# Designing a minibinder against an Embleya DNA primase

The target was a DNA primase from Embleya, possibly a single domain of the full protein. Primases make the short RNA primers from which DNA replication starts.

Target sequence: MTAEHAEWGDEPLLAMPPLKIRALREAVAVLSPTYLPEFQQEEDEALDWVAENLQPNAVRLFLRKWAVFVAIERRPALARRLRELERVVARSHDPEEIREAGTEIGRLRAEAHREIAGE

The site was mostly helical, with a nonpolar stretch formed by target I21, L47, V50, A51, L54, P56 and V59. Acidic E43, D44, D48 and E52 and basic K20, R22 and R60 lay around it.

Starting binder, 69 residues: MEEAKKIFEEMEKILKKYKDEDPDVVEQLDEKLREHLKKVLKKFKMPKKLIKMLDDGEDVEKILKELLK

Co-folded model of the target and the binder:
């Protein structure tokens, strides 16, 4: 049991969706529906940026942000761990504790980024 | 004038990209691109006919052809 769920710790609730707006919106709706308003607002802002600046890559950053969110949220134990670490950063009075939590947050997010890139 | 042509060409490229990658956003993006283009045409004091064609939903290619007259 223990070795099967290495660093992530659990089986995902959904397959990782492709980096497309519709696929990510559907994943957010299933996993974390209270985040849909934020998703929709940021989608609109990203499309505004594309149109005003004629820069199609602006959507890529939006897509990657929400793909990382989905990669974490689809794994409940990972999502809880991330939130716990974020609480440490926000509340701790110990600089070493803050640094250690920030390092681990960075590691978890880097692994999510590798997963959406196919690793 | 040449600047407007370049902007139309970039708009077509962006729409084609999203038509292939995420067709759901194409309608939203087209509307936003048309609003941006309208601001550009006003900035360059282009004929109001072009702005009306944008508001009427005319194809970008048709508007570009009218621009090049």
């Amino acid at each position: 049991m223990t070795a099967e769920h290495a660093e992530w710790g659990d089986e995902p609730l959904l397959a990782m969706p492709p980096l497309k707006i519709r696929a990510l919106r559907e994943a957010v709706a299933v996993l974390s529906p209270t985040y849909l308003p934020e998703f929709q607002q940021e989608e609109d802002e990203a499309l505004d940026w594309v149109a005003e600046n004629l820069q199609p890559n602006a959507v890529r950053l939006f897509l990657r942000k929400w793909a990382v969110f989905v990669a974490i949220e689809r794994r409940p134990a990972l999502a809880r761990r991330l939130r716990e670490l974020e609480r440490v950063v926000a509340r701790s009075h110990d600089p070493e504790e803050i640094r250690e939590a920030g390092t681990e947050i960075g590691r978890l997010r880097a692994e999510a980024h590798r997963e959406i890139a196919g690793e | 004038m040449e600047e407007a042509k370049k902007i139309f060409e970039e708009m077509e490229k962006i729409l084609k990209k999203y038509k292939d990658e995420d067709p759901d956003v194409v309608e939203q993006l087209d509307e936003k691109l048309r609003e941006h283009l309208k601001k550009v045409l006003k900035k360059f004091k282009m004929p109001k006919k072009l702005i009306k064609m944008l508001d009427d939903g005319e194809d970008v290619e048709k508007i570009l052809k009218e621009l090049l007259k």

The binder met this surface with its first two helices and the loop between them. All structures and binding effects described here were computed, and none was checked by experiment. A script chose the changes, and each candidate was built on and compared with the current lead, initially the starting design. Changes always refer to binder residues.

## 1. Y18H+L29N

The predicted outcome of Y18H+L29N for target engagement was a large loss. In helix 1, Y18 had hydrogen-bonded to the backbone of target P56 and touched V59, while L29 in helix 2 had rested on target V50. No reliable pose emerged. Both replacements put more polar groups against nonpolar surface, a plausible cost, though their shares could not be separated.

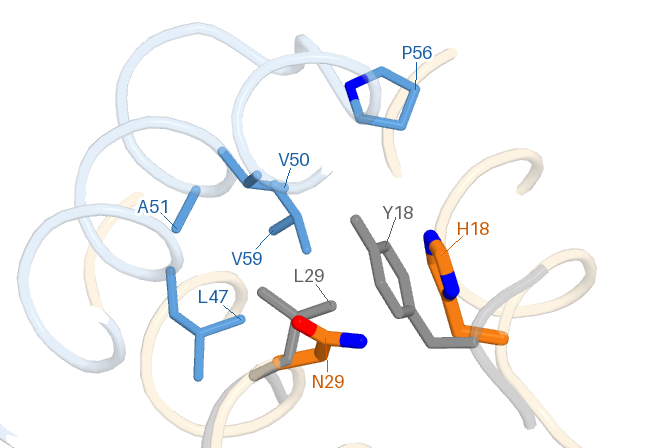
Y18H+L29N laid onto the earlier pose near target V50, P56 and V59, with old side chains gray, new ones orange and target residues blue. Dashes in these pictures mark polar contacts in a single prediction; a bond that most other predictions lack is treated as absent in the text.

## 2. E10K+V25F

Variant E10K+V25F had lower predicted affinity than the current lead. E10 in helix 1 had lain against target L54, and V25 in helix 2 against target I21. One change reversed a charge and the other added bulk, but the complex was too uncertain to show which mattered.

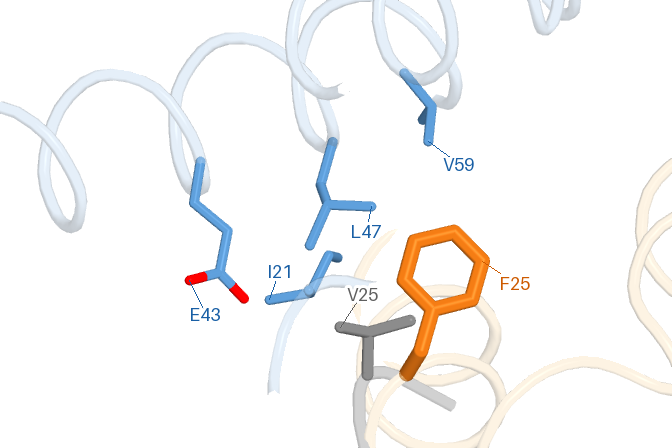
V25F with target I21, E43, L47 and V59.

## 3. D22S+Q28M+K32N+H36V

Taken together, D22S+Q28M+K32N+H36V appeared in the model to disfavor binding strongly. The binder's loop residue D22 had hydrogen-bonded to the backbone of target I21 and R22. Along helix 2, Q28 had touched target L47, K32 had formed salt bridges with D44 and D48, and H36 had met A51 and E52. Stripping away so much polar chemistry may explain why no dependable placement was found.

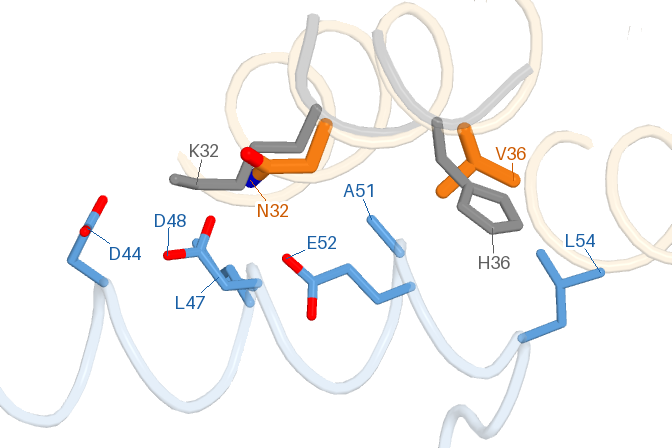
K32N and H36V laid onto the earlier pose beside target D44, D48, A51 and E52.

## 4. Y18I+Q28H

For Y18I+Q28H, the predicted outcome was an improvement, and this became the current lead. I18 gave up the tyrosine's hydrogen bond and its contact with target V59, packing against P56 instead. H28 retained target L47 and added a hydrogen bond to E43, which suited a ring lying between nonpolar and acidic surface. Binder E21 also gained a salt bridge with target R60, although binder K17 came close to that same positive charge. Neither change was tested alone.

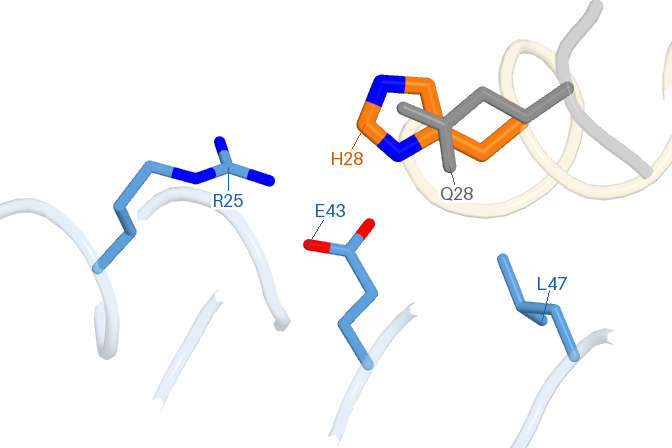
Q28H with target R25, E43 and L47.

## 5. L33Y

Variant L33Y had far lower predicted affinity than the current lead. L33, in helix 2, had sat on the small methyl group of target A51. The tyrosine version yielded no trustworthy pose, suggesting that its size, its hydroxyl or both fitted this nonpolar spot poorly.

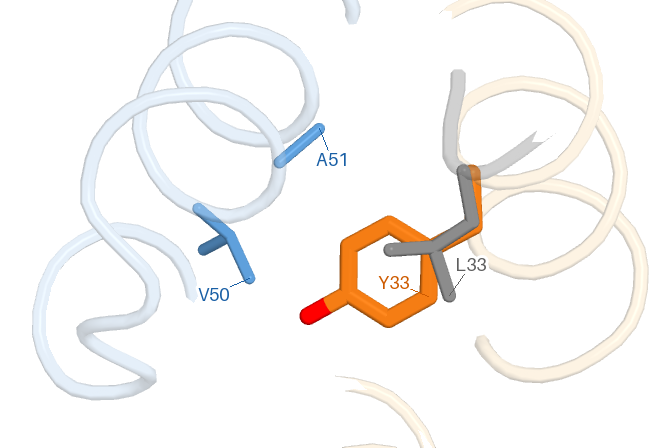
L33Y with target V50 and A51.

## 6. M11F+D24L

As a pair, M11F+D24L was predicted to disfavor binding strongly. M11 in helix 1 had touched target L54, and D24, near the start of helix 2, had formed a salt bridge with target R22. Leucine cannot pair with that charge, and phenylalanine is less adaptable than methionine. Either could have contributed, and the binder's position was left unresolved.

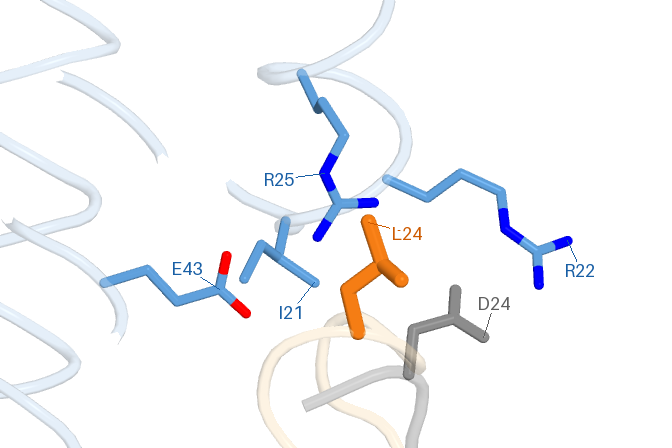
D24L laid onto the earlier pose near target I21, R22, R25 and E43.

## 7. E10M+V25E+L29A+L33E

The computed outcome of E10M+V25E+L29A+L33E was a large loss. Besides altering E10 next to target L54, it rewrote the nonpolar face of helix 2, where V25 had covered target I21 and V59, L29 had covered L47 and V50, and L33 had covered A51. No convincing complex formed. Burying carboxylates while trimming a leucine would probably be expensive on this surface.

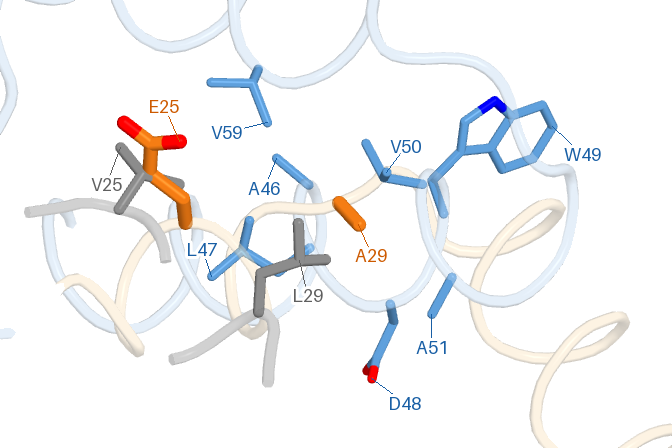
V25E and L29A laid onto the earlier pose near target L47, V50, A51 and V59.

## 8. I14V+D24E

Variant I14V+D24E had predicted affinity similar to the current lead, and was not carried forward. In helix 1, the shorter V14 kept target L54 and P56 but no longer reached Q55. E24 preserved the salt bridge with target R22, while binder H28 slipped off target L47. Conserving the chemistry at both positions seemed to be enough.

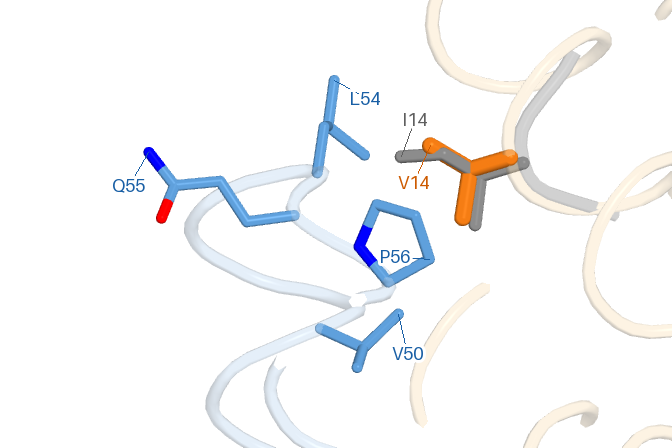
I14V with target V50, L54, Q55 and P56.

## 9. L33F

Taken on its own, L33F appeared binding-neutral in the model, so leucine stayed. F33 reached target V50 as well as A51, and binder H36 gained a hydrogen bond to the A51 backbone. Meanwhile, binder M11 and K17 lost touch with target L54 and P56, respectively. Since this ring was tolerated, the hydroxyl became the likelier problem with tyrosine.

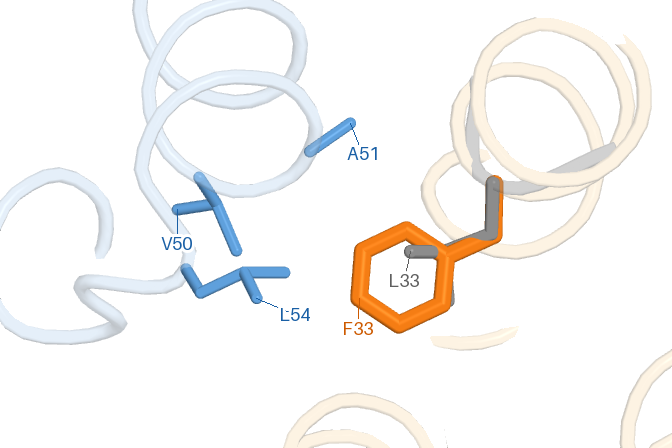
L33F with target V50, A51 and L54.

## 10. E21I

The predicted outcome of E21I for target engagement was an improvement, making it the current lead. At the end of helix 1, the isoleucine traded the salt bridge with target R60 for packing against that residue, and kept the backbone hydrogen bond to target K20. Binder I14 now reached target V50, and binder I18 reached V50 and V59. Binder K17 moved away from the like charge of R60, while E10 loosened from target L54. Better seating of helix 1 apparently outweighed an ion pair.

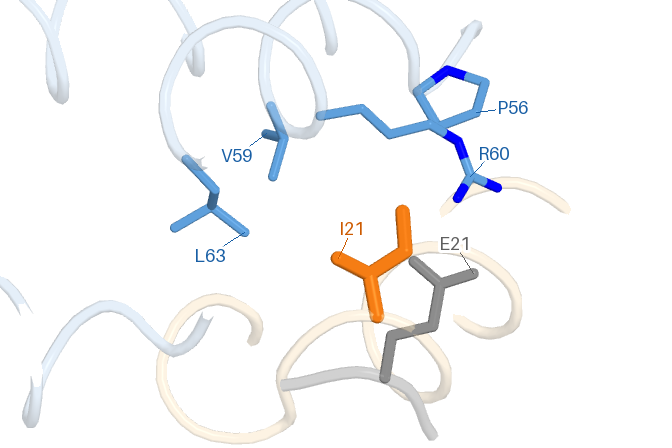
E21I with target P56, V59, R60 and L63.

## 11. V25F+E58S

Variant V25F+E58S had higher predicted affinity and became the current lead. V25 had touched target I21 and L47; the phenyl ring kept these and extended to V59, F62 and L63. Binder H28 also gained contact with target D44. Position 58, in a binder loop, made no lasting target contact before or after, so the ring was the likelier cause, though it was not isolated. V25F had fared worse alongside E10K in candidate 2, suggesting that its context mattered.

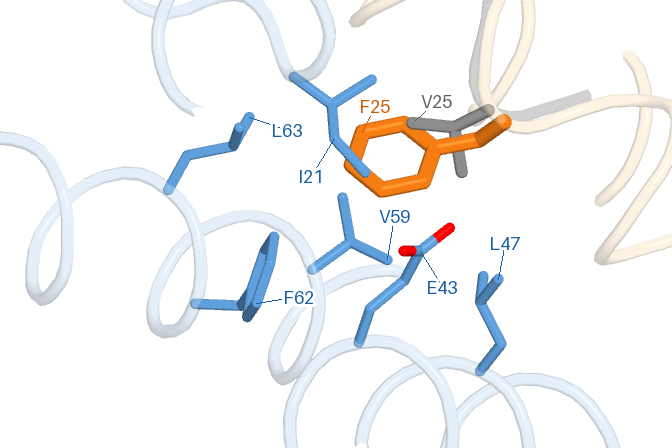
V25F with target I21, L47, V59, F62 and L63.

## 12. K32I+L33Y

Together, K32I+L33Y appeared to disfavor binding strongly in the prediction. I32 still lay against target L47 and D48 but could not form the lysine's salt bridges with D44 and D48. Y33 remained on target A51, and binder I14 lost target V50. The earlier result for L33Y alone made the tyrosine a suspect, leaving the cost of K32I unknown.

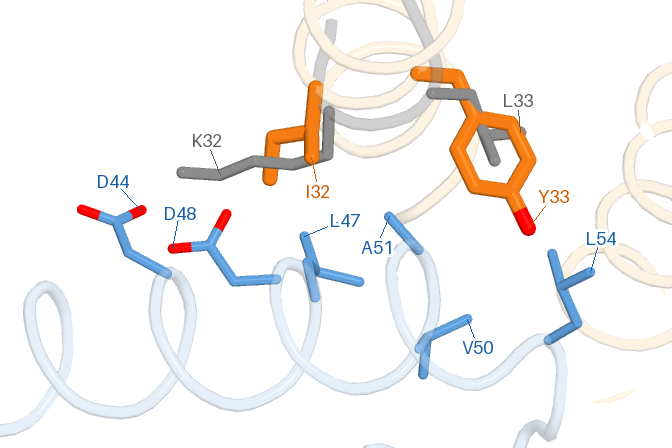
K32I+L33Y with target D44, L47, D48, V50 and A51.

## 13. L29I

For L29I, the computed outcome was essentially no change, and the current lead stood. The isoleucine held target L47 and V50 while giving up A51. This central position seemed to tolerate different branching when size and nonpolar character were preserved.

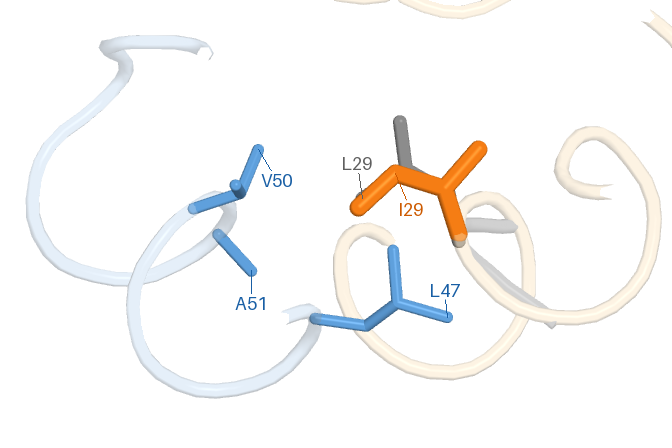
L29I with target L47, V50 and A51.

## 14. D22R+F25E

Variant D22R+F25E had far lower predicted affinity than the current lead. D22 had touched target K20 and hydrogen-bonded to the backbone of target I21, and an arginine there would bring positive charge near target K20 and R22. Glutamate at 25 replaced the ring that had filled the nonpolar patch around target F62. Both were plausible liabilities, but the model gave no reliable pose to inspect.

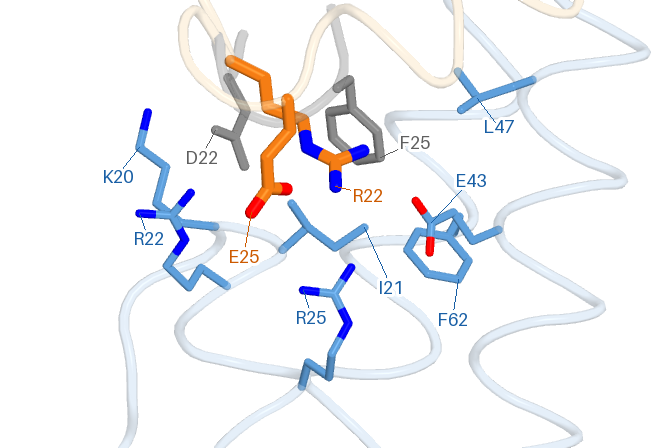
D22R+F25E laid onto the earlier pose near target K20, I21, R22, L47 and F62.

## 15. M11I+I18A

In combination, M11I+I18A was predicted to disfavor binding strongly. I11 maintained the contact with target L54, but A18 no longer made steady contact with V50, P56 or V59. Binder H28 also lost its hydrogen bond and packing with target D44. The gap left by alanine was the most evident explanation, although M11I may have contributed.

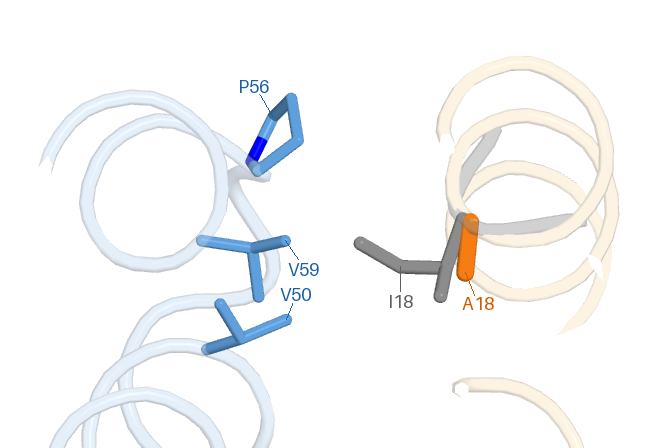
I18A with target V50, P56 and V59.

## 16. E10K+D30N+K32Y+L50F

The predicted outcome of E10K+D30N+K32Y+L50F was an improvement, and all these changes were kept. K10 rested against target L54, which E10 had only grazed. Y32 gave up the lysine's salt bridges and lay across target D44, L47 and D48. Binder H36 gained a hydrogen bond to target D48 and contact with E52, while H28 packed less against target D44. Binder positions 30 in helix 2 and 50 in helix 3 had no persistent target contact in either form. No single change could be credited, but the salt bridges at 32 were evidently dispensable here.

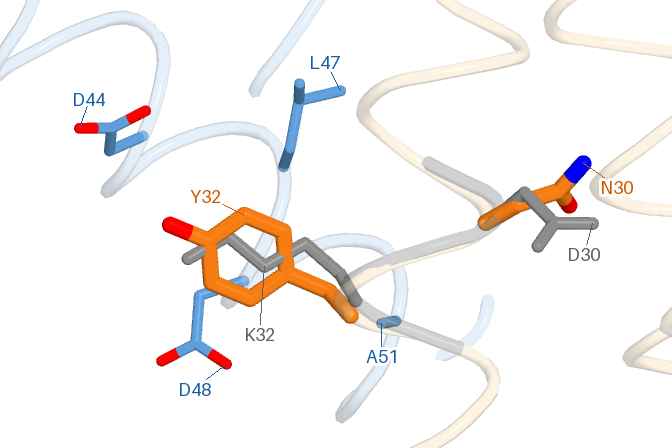
K32Y and D30N with target D44, L47, D48 and A51.

## What the target wants from a binder

Candidate 16 was the best design overall, with a confidently modeled interface and far better predicted binding than the start. It carried E10K+Y18I+E21I+V25F+Q28H+D30N+K32Y+L50F+E58S.

Final sequence: MEEAKKIFEKMEKILKKIKDIDPDFVEHLNEYLREHLKKVLKKFKMPKKFIKMLDDGSDVEKILKELLK

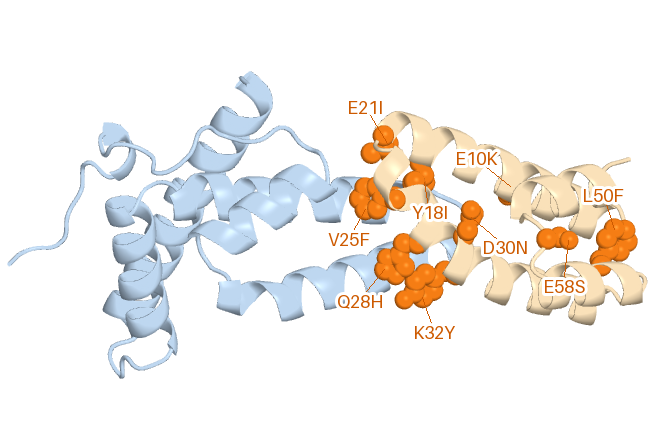
The final complex, with the target pale blue, the binder pale orange and side chains that differ from the start as orange spheres.

Above all, the predictions favored a continuous nonpolar face. On binder helix 1, this meant branched residues at 14 and 18 over target V50, P56 and V59, and isoleucine at 21 against target R60, with K10 and M11 flanking target L54. On helix 2, it meant phenylalanine at 25 reaching target I21, L47, V59, F62 and L63, leucine or isoleucine at 29, and leucine or phenylalanine at 33 over target A51.

Around that face, the favored designs kept binder D22 on the target backbone and an acid at 24 opposite target R22. Binder H28, Y32 and H36 lined the target's acidic edge, with the histidines supplying hydrogen bonds. Salt bridges at binder 21 and 32 could be given up in designs that packed well.

The predictions argued most directly against tyrosine at binder 33. On the weaker evidence of combined changes, they also disfavored alanine at 18, small or polar residues at 29, carboxylates at 25 or 33, and removal of the acids at 22 and 24.